# Fitting an antibody to a YwbE family protein

Let's begin with a lysine. It sits in a loop of our target, a YwbE family protein, where acidic side chains from both halves of an antibody Fv meet it.

Here is the target: MNEGNNRVNIKVGLNVGVVLKHDQRSGKITRGIVKRILTNSSHHPHGIKVELENGQVGRVKEIHFGKTIRNSRN

Here is our starting Fv: VH: EVQLLESGGGLVQPGGSLRLSCAASGFTEEPIEDSWVRQAPGKGLEWVSAITGNEGDAYYADSVKGRFTISRDNSKNTLYLQMNSLRDEDTAVYYCAKETYPEPFIPRIDWGQGTLVTVSS VL: DIQMTQSPSSLSASVGDRVTITCQASQDIDDDLNWYQQRPGKAPKLLIFEATSLETGVPSRFSGSGSGTDFTFTISSLQPEDIATYYCQQDWEYPETFGQGTKLEIK

Predicted complex (target, then binder):
């Protein structure tokens, strides 16, 4: 779950799951499309901050490519 | 070029209502967050409310939940704070603030001049 | 809610002094910390965002450091125009709480 911590992994148009500011306590993931990247540093331990196309802002926790990505814990 | 102008403050009795307005001009992009922050006379800053996202999701400090409503009218570039059931402890200068990213990665937060709300018998 | 504790509450210093203000968060907020300056009778002005980054146009005598829970704001050489109250603010979660402020005066 650290792919969203590195800015190089995140591009405009990518389908991502973010934690919004009001969800920091719950950790709920909100899915959306990256409109722009707001974090300057190349790495952030709690996720790169992005603006989604719907205007919401959050830190990336998941990266999704097209179809639903199933999470697996081994 | 960017200007935020608050209005609607004044003297009001406890239990009364006021509607604050924050007129915005000169912005080149939509803010990612609009906020109200207040400051009681001689005291520190207190976050009151914010509205975010294209659909206008609103958030409130516990001290004002159920009494205050933040809203905006994008056609008028105006942010509002409807304040109901006012109490003595709501006496403060109320500021609006808007966060944008006109330069990549660098937030800009613009503030109005503040409007005074006095709740007193 | 995340509580932000500033120290000291007030401070007197001479022009040219190094001034240090600390801010402690009640939980880990990473680098989601802002420093504001508020001159008497004026609205707050953002000086530092993300704990260490200077806002555009802010003089280089201002700096910030820290991450997690312990943060420091420094004025390397105090100028007369720096008379103000300084606030830290976390923007990790709502409500975006402020410290109680540090009033800075010239002696």
């Amino acid at each position: 779950m650290n792919e969203g911590n590195n800015r190089v992994n995140i591009k405009v148009g990518l389908n991502v799951g973010v934690v919004l500011k009001h969800d920091q306590r719950s950790g709920k993931i909100t899915r959306g499309i990256v409109k722009r990247i707001l974090t300057n540093s190349s790495h952030h331990p709690h996720g790169i901050k992005v603006e989604l196309e719907n205007g919401q802002v959050g830190r990336v926790k998941e990266i999704h490519f097209g179809k639903t990505i199933r999470n697996s814990r081994n | 070029e960017v200007q935020l102008l608050e209005s609607g403050g004044g003297l009001v009795q406890p239990g009364g209502s006021l509607r604050l307005s924050c007129a915005a001009s000169g912005f080149t992009e939509e803010p990612i967050e609009d906020s109200w922050v207040r400051q009681a006379p001689g005291k520190g800053l207190e976050w009151v409310s914010a509205i975010t996202g294209n659909e206008g999701d609103a958030y409130y400090a516990d001290s004002v939940k159920g009494r205050f409503t933040i809203s905006r009218d994008n056609s008028k570039n105006t942010l509002y704070l409807q304040m109901n059931s006012l109490r003595d402890e709501d006496t403060a200068v109320y500021y609006c603030a808007k966060e944008t990213y006109p330069e990549p990665f660098i937030p800009r937060i613009d503030w109005g001049q503040g409007t005074l709300v006095t709740v007193s018998s | 809610d995340i509580q932000m504790t500033q120290s000291p509450s007030s401070l007197s210093a001479s022009v040219g002094d190094r001034v240090t203000i600390t801010c402690q968060a009640s939980q880990d907020i990473d680098d989601d910390l802002n420093w504001y300056q508020q001159r008497p009778g004026k609205a707050p002005k953002l000086l530092i965002f993300e704990a260490t980054s200077l806002e555009t146009g802010v003089p280089s005598r201002f700096s910030g450091s820290g991450s997690g829970t312990d943060f420091t704001f420094t004025i390397s050489s105090l100028q007369p125009e720096d008379i103000a109250t300084y606030y830290c603010q976390q923007d990790w979660e709502y409500p975006e709480t402020f410290g109680q402020g540090t009033k800075l005066e010239i002696k």

Every structure and binding effect here is a computational prediction, with no experimental measurement behind it. H: and L: mark the binder's heavy and light chains, each numbered sequentially. Target residues, like our lysine K21, have no prefix. Each step makes one or more swaps in the template, the best design so far.

## Step 1

We start with H:P107->L + L:W92->Y. The proline has no lasting target contact, while the CDR-L3 tryptophan rests against Q24 and H46, its backbone hydrogen-bonding to Q24. The modeled complex suggests that the pair tightens binding, so it becomes our template.

Tyrosine gives up H46 but adds a hydrogen bond to Q24, and L:E50 gains a salt bridge to K49. A polar ring may suit the glutamine, though we can't credit either swap alone.

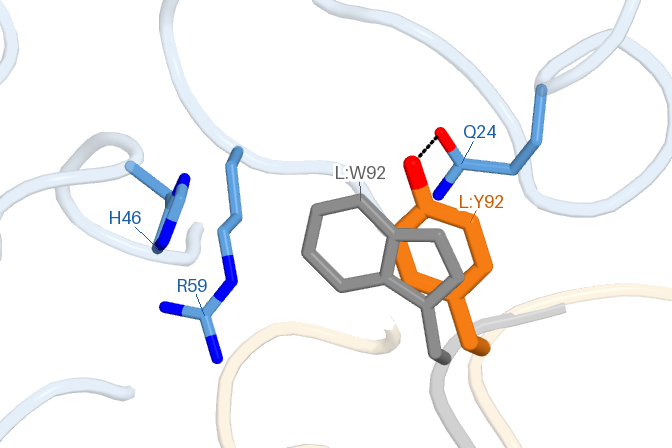
L:W92->Y near Q24, H46 and R59, with the old side chain gray, the new one orange and the target's residues blue. In every panel, a dashed line is a polar contact in that particular model; the description keeps to bonds found in a majority of the models.

## Step 2

Next is H:F105->P, in CDR-H3, where phenylalanine lies along I37, L38, T39 and N40. With proline installed, we expect a superior binder, and we keep it.

Proline holds on to L38 and makes a backbone hydrogen bond to N40. Salt bridges appear from H:E103 to R36 and from L:E50 to R59. Perhaps a stiffer loop positions its neighbors better.

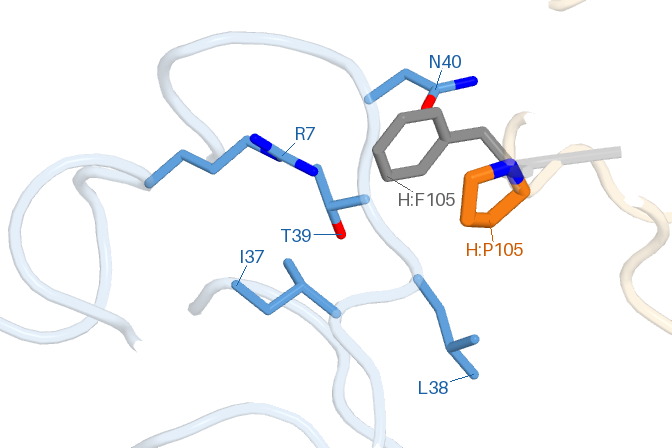
H:F105->P beside I37, L38, T39 and N40.

## Step 3

L:E96->Q neutralizes a CDR-L3 glutamate that nestles against K21 in a salt bridge. In the model, this likely makes a looser binder, so the template stands.

Glutamine only grazes K21, and L:D91 picks up a bridge instead. Since the size hardly changes, the charge at L:96 is probably what counts.

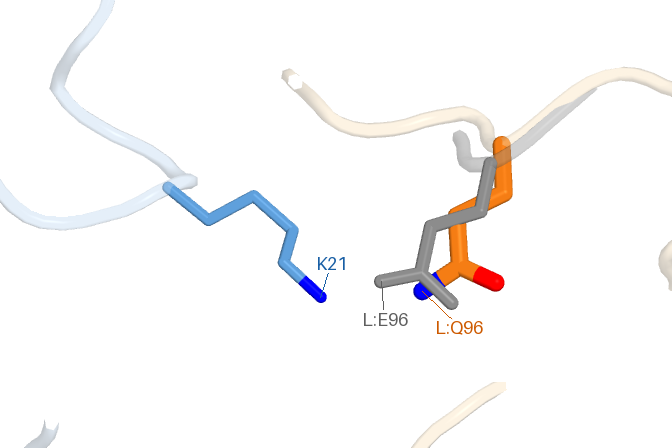
L:E96->Q beside K21.

## Step 4

Now take H:Y101->R + H:E103->Y + H:P105->L, all in CDR-H3. The tyrosine's backbone and the glutamate engage R36, tyrosine and proline lean on L38, and proline's backbone bonds to N40. Against the target, this makes for a much worse predicted binder.

Arginine preserves the tyrosine's contacts, but leucine shifts to N40, and R36 loses its bridges to H:E103 and H:E29. Making the loop more positive beside an arginine plausibly hurts.

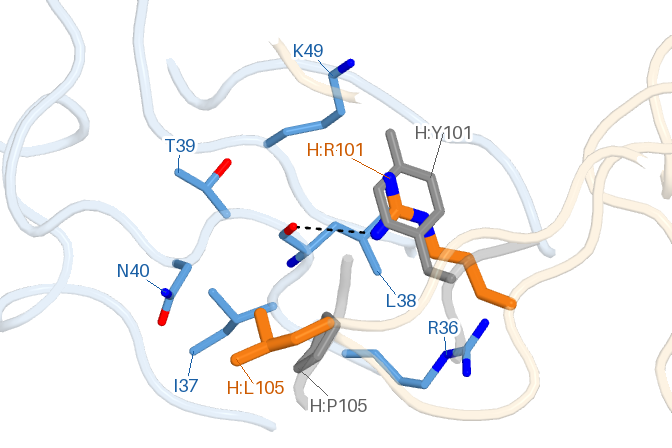
H:Y101->R and H:P105->L near R36, L38 and N40.

## Step 5

The binder is changed by H:Y101->Q + L:D31->N + L:Y92->Q. In the template, H:Y101 meets R36 and L38, L:D31 bonds to H44 and R59, and L:Y92 holds Q24. What follows for predicted binding is severe impairment.

The model can't place this variant reliably. Losing two rings and a charge may be too much at once.

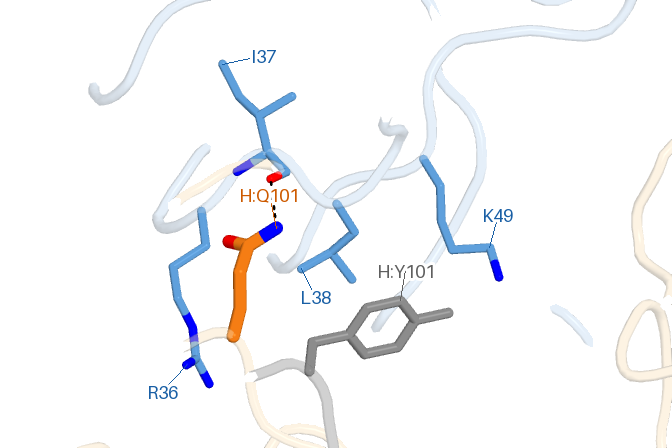
H:Y101->Q near R36, L38 and K49.

## Step 6

H:D57->R + L:Y92->N replaces a CDR-H2 aspartate hydrogen-bonded to Q56 and the tyrosine on Q24. The modeled complex suggests that this loosens binding relative to the template.

Arginine leaves Q56 for H22, and asparagine keeps only the backbone bond to Q24. Either lost side-chain hydrogen bond could contribute.

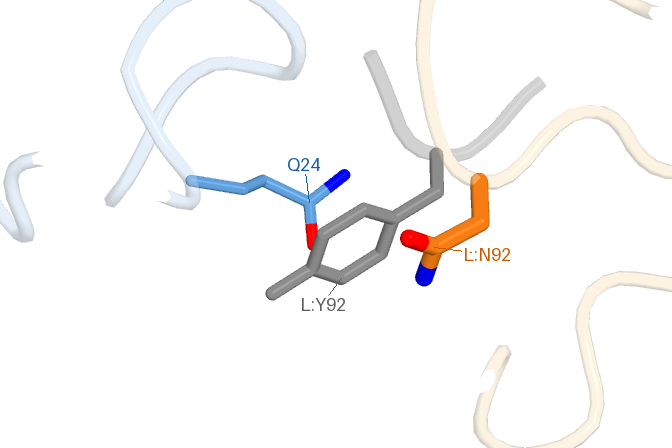
L:Y92->N beside Q24.

## Step 7

Consider H:Y59->I + L:D31->G. The CDR-H2 tyrosine lies against H22 and hydrogen-bonds to it, while the CDR-L1 aspartate engages H44 and R59. With these installed, we expect a far inferior binder.

Neither newcomer keeps a stable contact, and the L:E50 bridge to K49 and an L:Y92 hydrogen bond to Q24 also go. Presumably the histidines and arginine miss their polar partners.

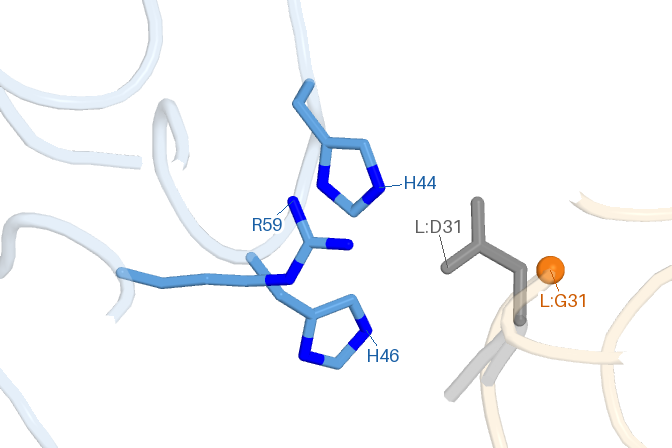
L:D31->G near H44, H46 and R59.

## Step 8

Now we try H:I32->V + H:I106->T + L:D91->G. H:I32, in CDR-H1, sits against E51 and V57, while H:I106 brushes N40 and L:D91 brushes K21. By prediction, this likely makes a tighter binder, and all three swaps join the template.

Valine retains V57, threonine has no settled contact, and glycine's backbone hydrogen-bonds to K21. H:Y101 also gains a hydrogen bond to K49. Smaller side chains may let the loops settle, but we can't separate their effects.

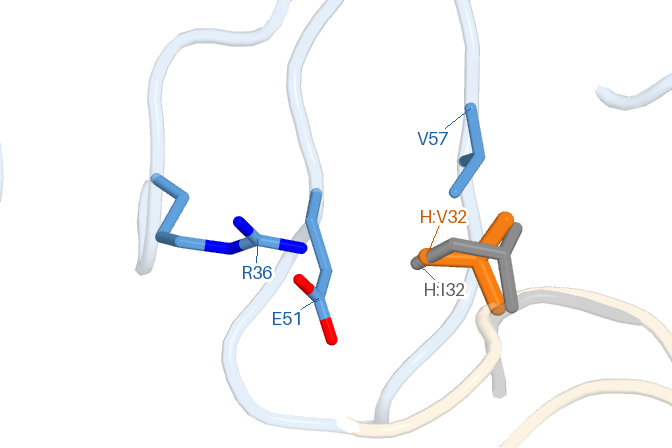
H:I32->V near R36, E51 and V57.

## Step 9

H:P105->E + L:D30->E + L:E50->D alters the proline on L38, an aspartate bonded to H46, and the CDR-L2 glutamate bridging R59. Against the target, this makes for a much worse binder in the calculation.

H:E105 moves to N40, L:E30 stays against H46 and bridges to K61, and L:D50 still pairs with R59. The bridges from H:E103 to R36 and L:D32 to R59 disappear. Apparently, placing acids well matters more than adding them.

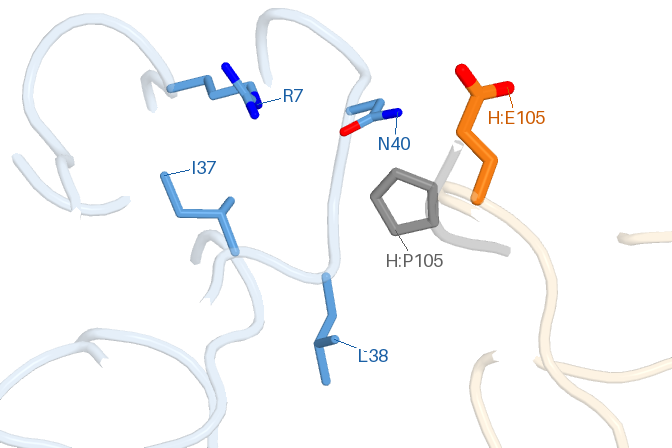
H:P105->E near I37, L38 and N40.

## Step 10

What about L:E50->D alone, shortening that partner of R59 by one carbon? What follows for computed binding is a large impairment.

The salt bridge survives, so the contacts don't explain this. Glutamate's reach may allow better geometry, and this swap could account for much of the previous result.

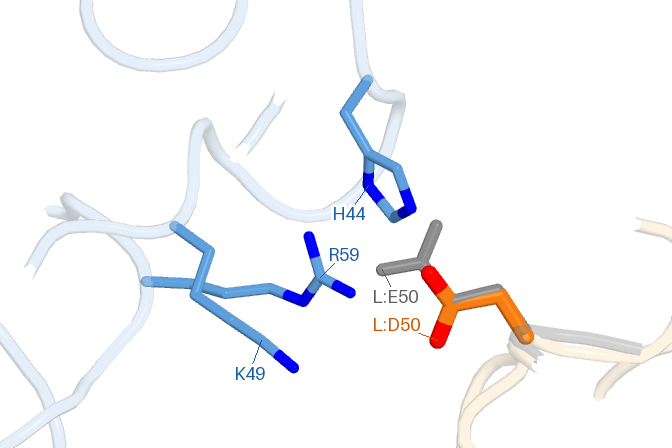
L:E50->D near H44, K49 and R59.

## Step 11

H:D57->I + H:P105->F + L:Y94->W changes the aspartate on Q56, the proline on L38, and a CDR-L3 tyrosine lying against K21 and H22. The modeled complex suggests that this greatly loosens binding.

No trustworthy arrangement emerges, so we can't read new contacts. Undoing step 2 may be part of the cost.

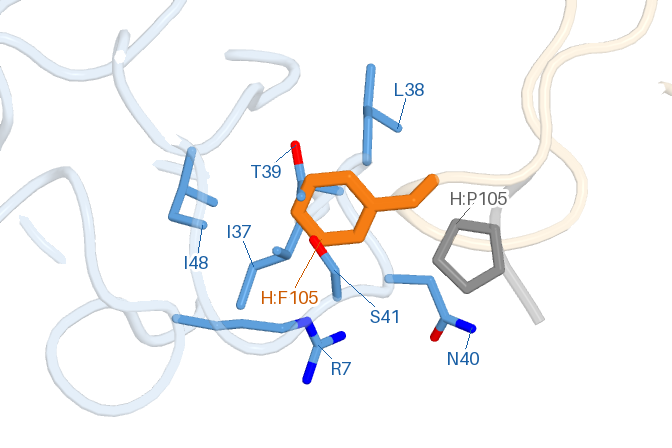
H:P105->F, overlaid on the template's pose, near I37, L38, T39 and N40.

## Step 12

Next comes H:E30->W + H:Y101->D + L:E50->Y. H:E30 has no regular partner, H:Y101 touches R36, L38 and K49, and L:E50 bridges R59. With these installed, the binder is predicted to prove far inferior.

Its position on the target is uncertain. Removing the ring from L38 and the charge from beside R59 are both plausible causes.

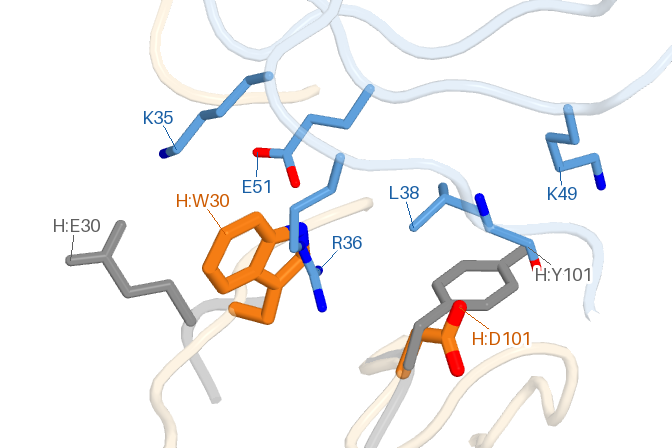
H:Y101->D and H:E30->W, overlaid on the template's pose, near R36, L38 and K49.

## Step 13

H:G53->N + L:D32->E + L:E50->K replaces a CDR-H2 glycine that skims N54, G55 and Q56, along with acids paired with R59. In the model, this likely makes a much looser binder.

We get no dependable complex, though a lysine facing R59 would presumably turn attraction into repulsion.

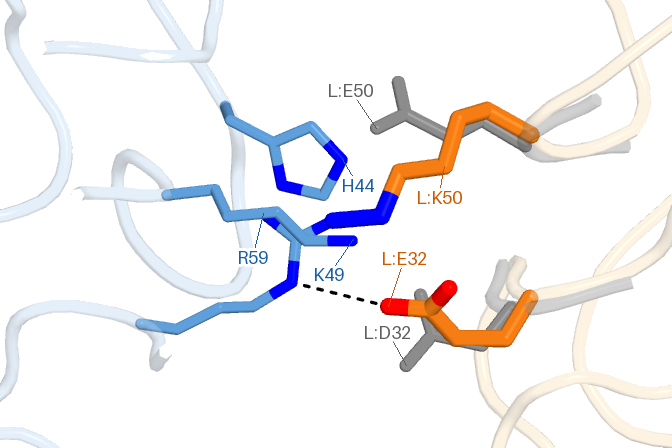
L:E50->K and L:D32->E near H44, K49 and R59.

## Step 14

L:Y92->D changes only the tyrosine that lies against Q24 and hydrogen-bonds to it. Against the target, this makes for a far worse predicted binder.

Aspartate scarcely reaches K21 or Q24, and L:E50 loses its bridge to R59. Together with steps 5 and 6, this suggests that the position needs a ring's size as well as polarity.

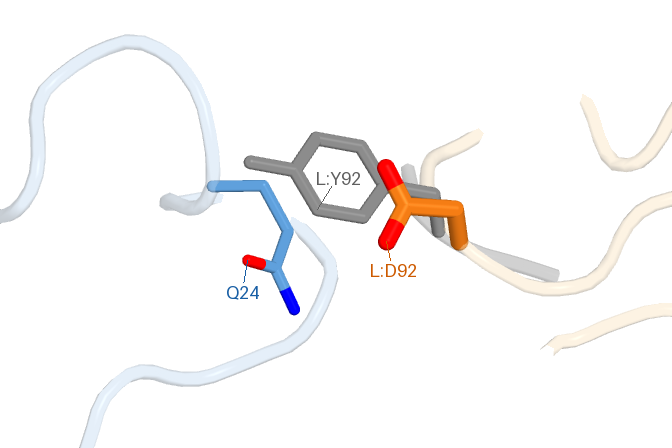
L:Y92->D beside Q24.

## Step 15

The binder is changed by H:G53->S + L:E50->T + L:E96->I, affecting the glycine near G55 and the glutamates bridging R59 and K21. What follows for modeled binding is major impairment.

Serine hydrogen-bonds to E51 and the G55 backbone, but the glutamates' bridges vanish. L:D31 also loses its bridge to R59, and H:N54 its hydrogen bonds to E53 and N54. Those losses probably outweigh anything serine adds.

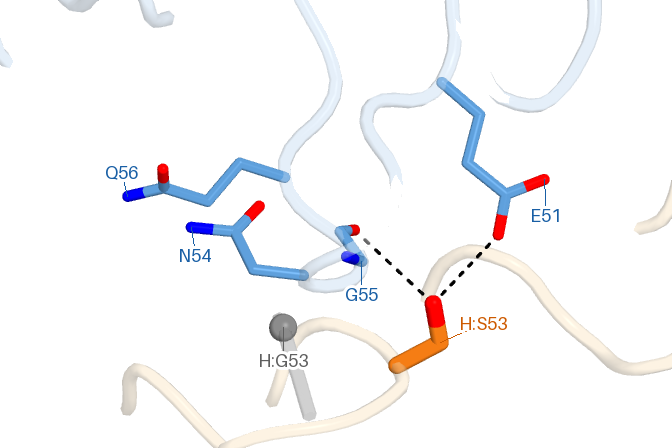
H:G53->S near E51, N54, G55 and Q56.

## Step 16

H:E55->D + L:Y94->W swaps a CDR-H2 glutamate with no lasting contact and the tyrosine against K21 and H22. The modeled complex suggests that this sharply loosens binding.

Tryptophan keeps those neighbors, and aspartate grazes N54 and Q56. Meanwhile, H:N54 and H:D57 lose their hydrogen bonds to the target. CDR-H2 seems disturbed, though either swap could be responsible.

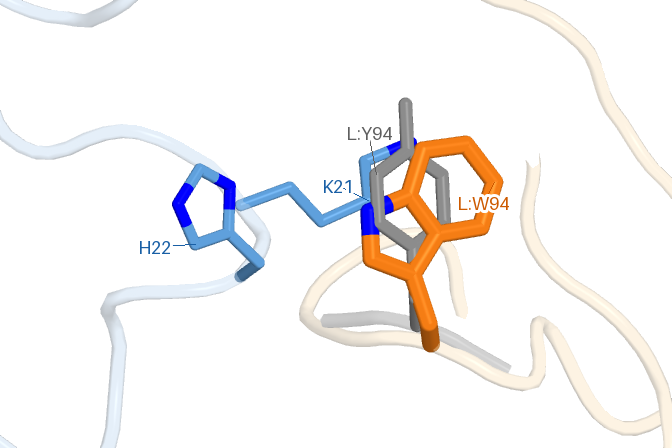
L:Y94->W beside K21 and H22.

## What this target wants

Our best design is the template from step 8, predicted to bind far better than the start, with a confidently modeled interface. It carries H:I32->V + H:F105->P + H:I106->T + H:P107->L + L:D91->G + L:W92->Y.

Here is its sequence: VH: EVQLLESGGGLVQPGGSLRLSCAASGFTEEPVEDSWVRQAPGKGLEWVSAITGNEGDAYYADSVKGRFTISRDNSKNTLYLQMNSLRDEDTAVYYCAKETYPEPPTLRIDWGQGTLVTVSS VL: DIQMTQSPSSLSASVGDRVTITCQASQDIDDDLNWYQQRPGKAPKLLIFEATSLETGVPSRFSGSGSGTDFTFTISSLQPEDIATYYCQQGYEYPETFGQGTKLEIK

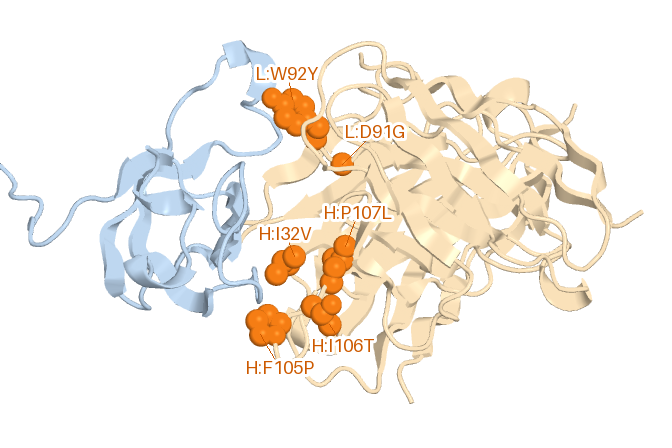
The whole final complex, with the target pale blue, the binder pale orange and side chains that differ from the start as orange spheres.

So what do the predictions favor? First, they favor well-placed acids. K21 takes H:E33 and L:E96, R36 takes H:E29 and H:E103, and R59 takes L:D31, L:D32 and L:E50. Single swaps point to charge at L:96 and to glutamate's length at L:50.

Second, they favor tyrosines, which offer both a flat surface and a hydroxyl: L:Y92 on Q24, H:Y59 on H22, L:Y94 on K21 and H22, and H:Y101 on L38 and K49. Only L:Y92 is tested alone.

Third, they favor proline over phenylalanine at H:105, beside L38. Grouped swaps also support smaller residues at H:32, H:106 and L:91, and keeping the polar H:N54 and H:D57 bonded to the stretch from E53 to Q56.

The predictions argue against removing or reversing the charges facing K21, R36 and R59, and against trading interface tyrosines for smaller side chains. And don't assume a conservative swap is safe: at L:50, a single carbon makes a large predicted difference.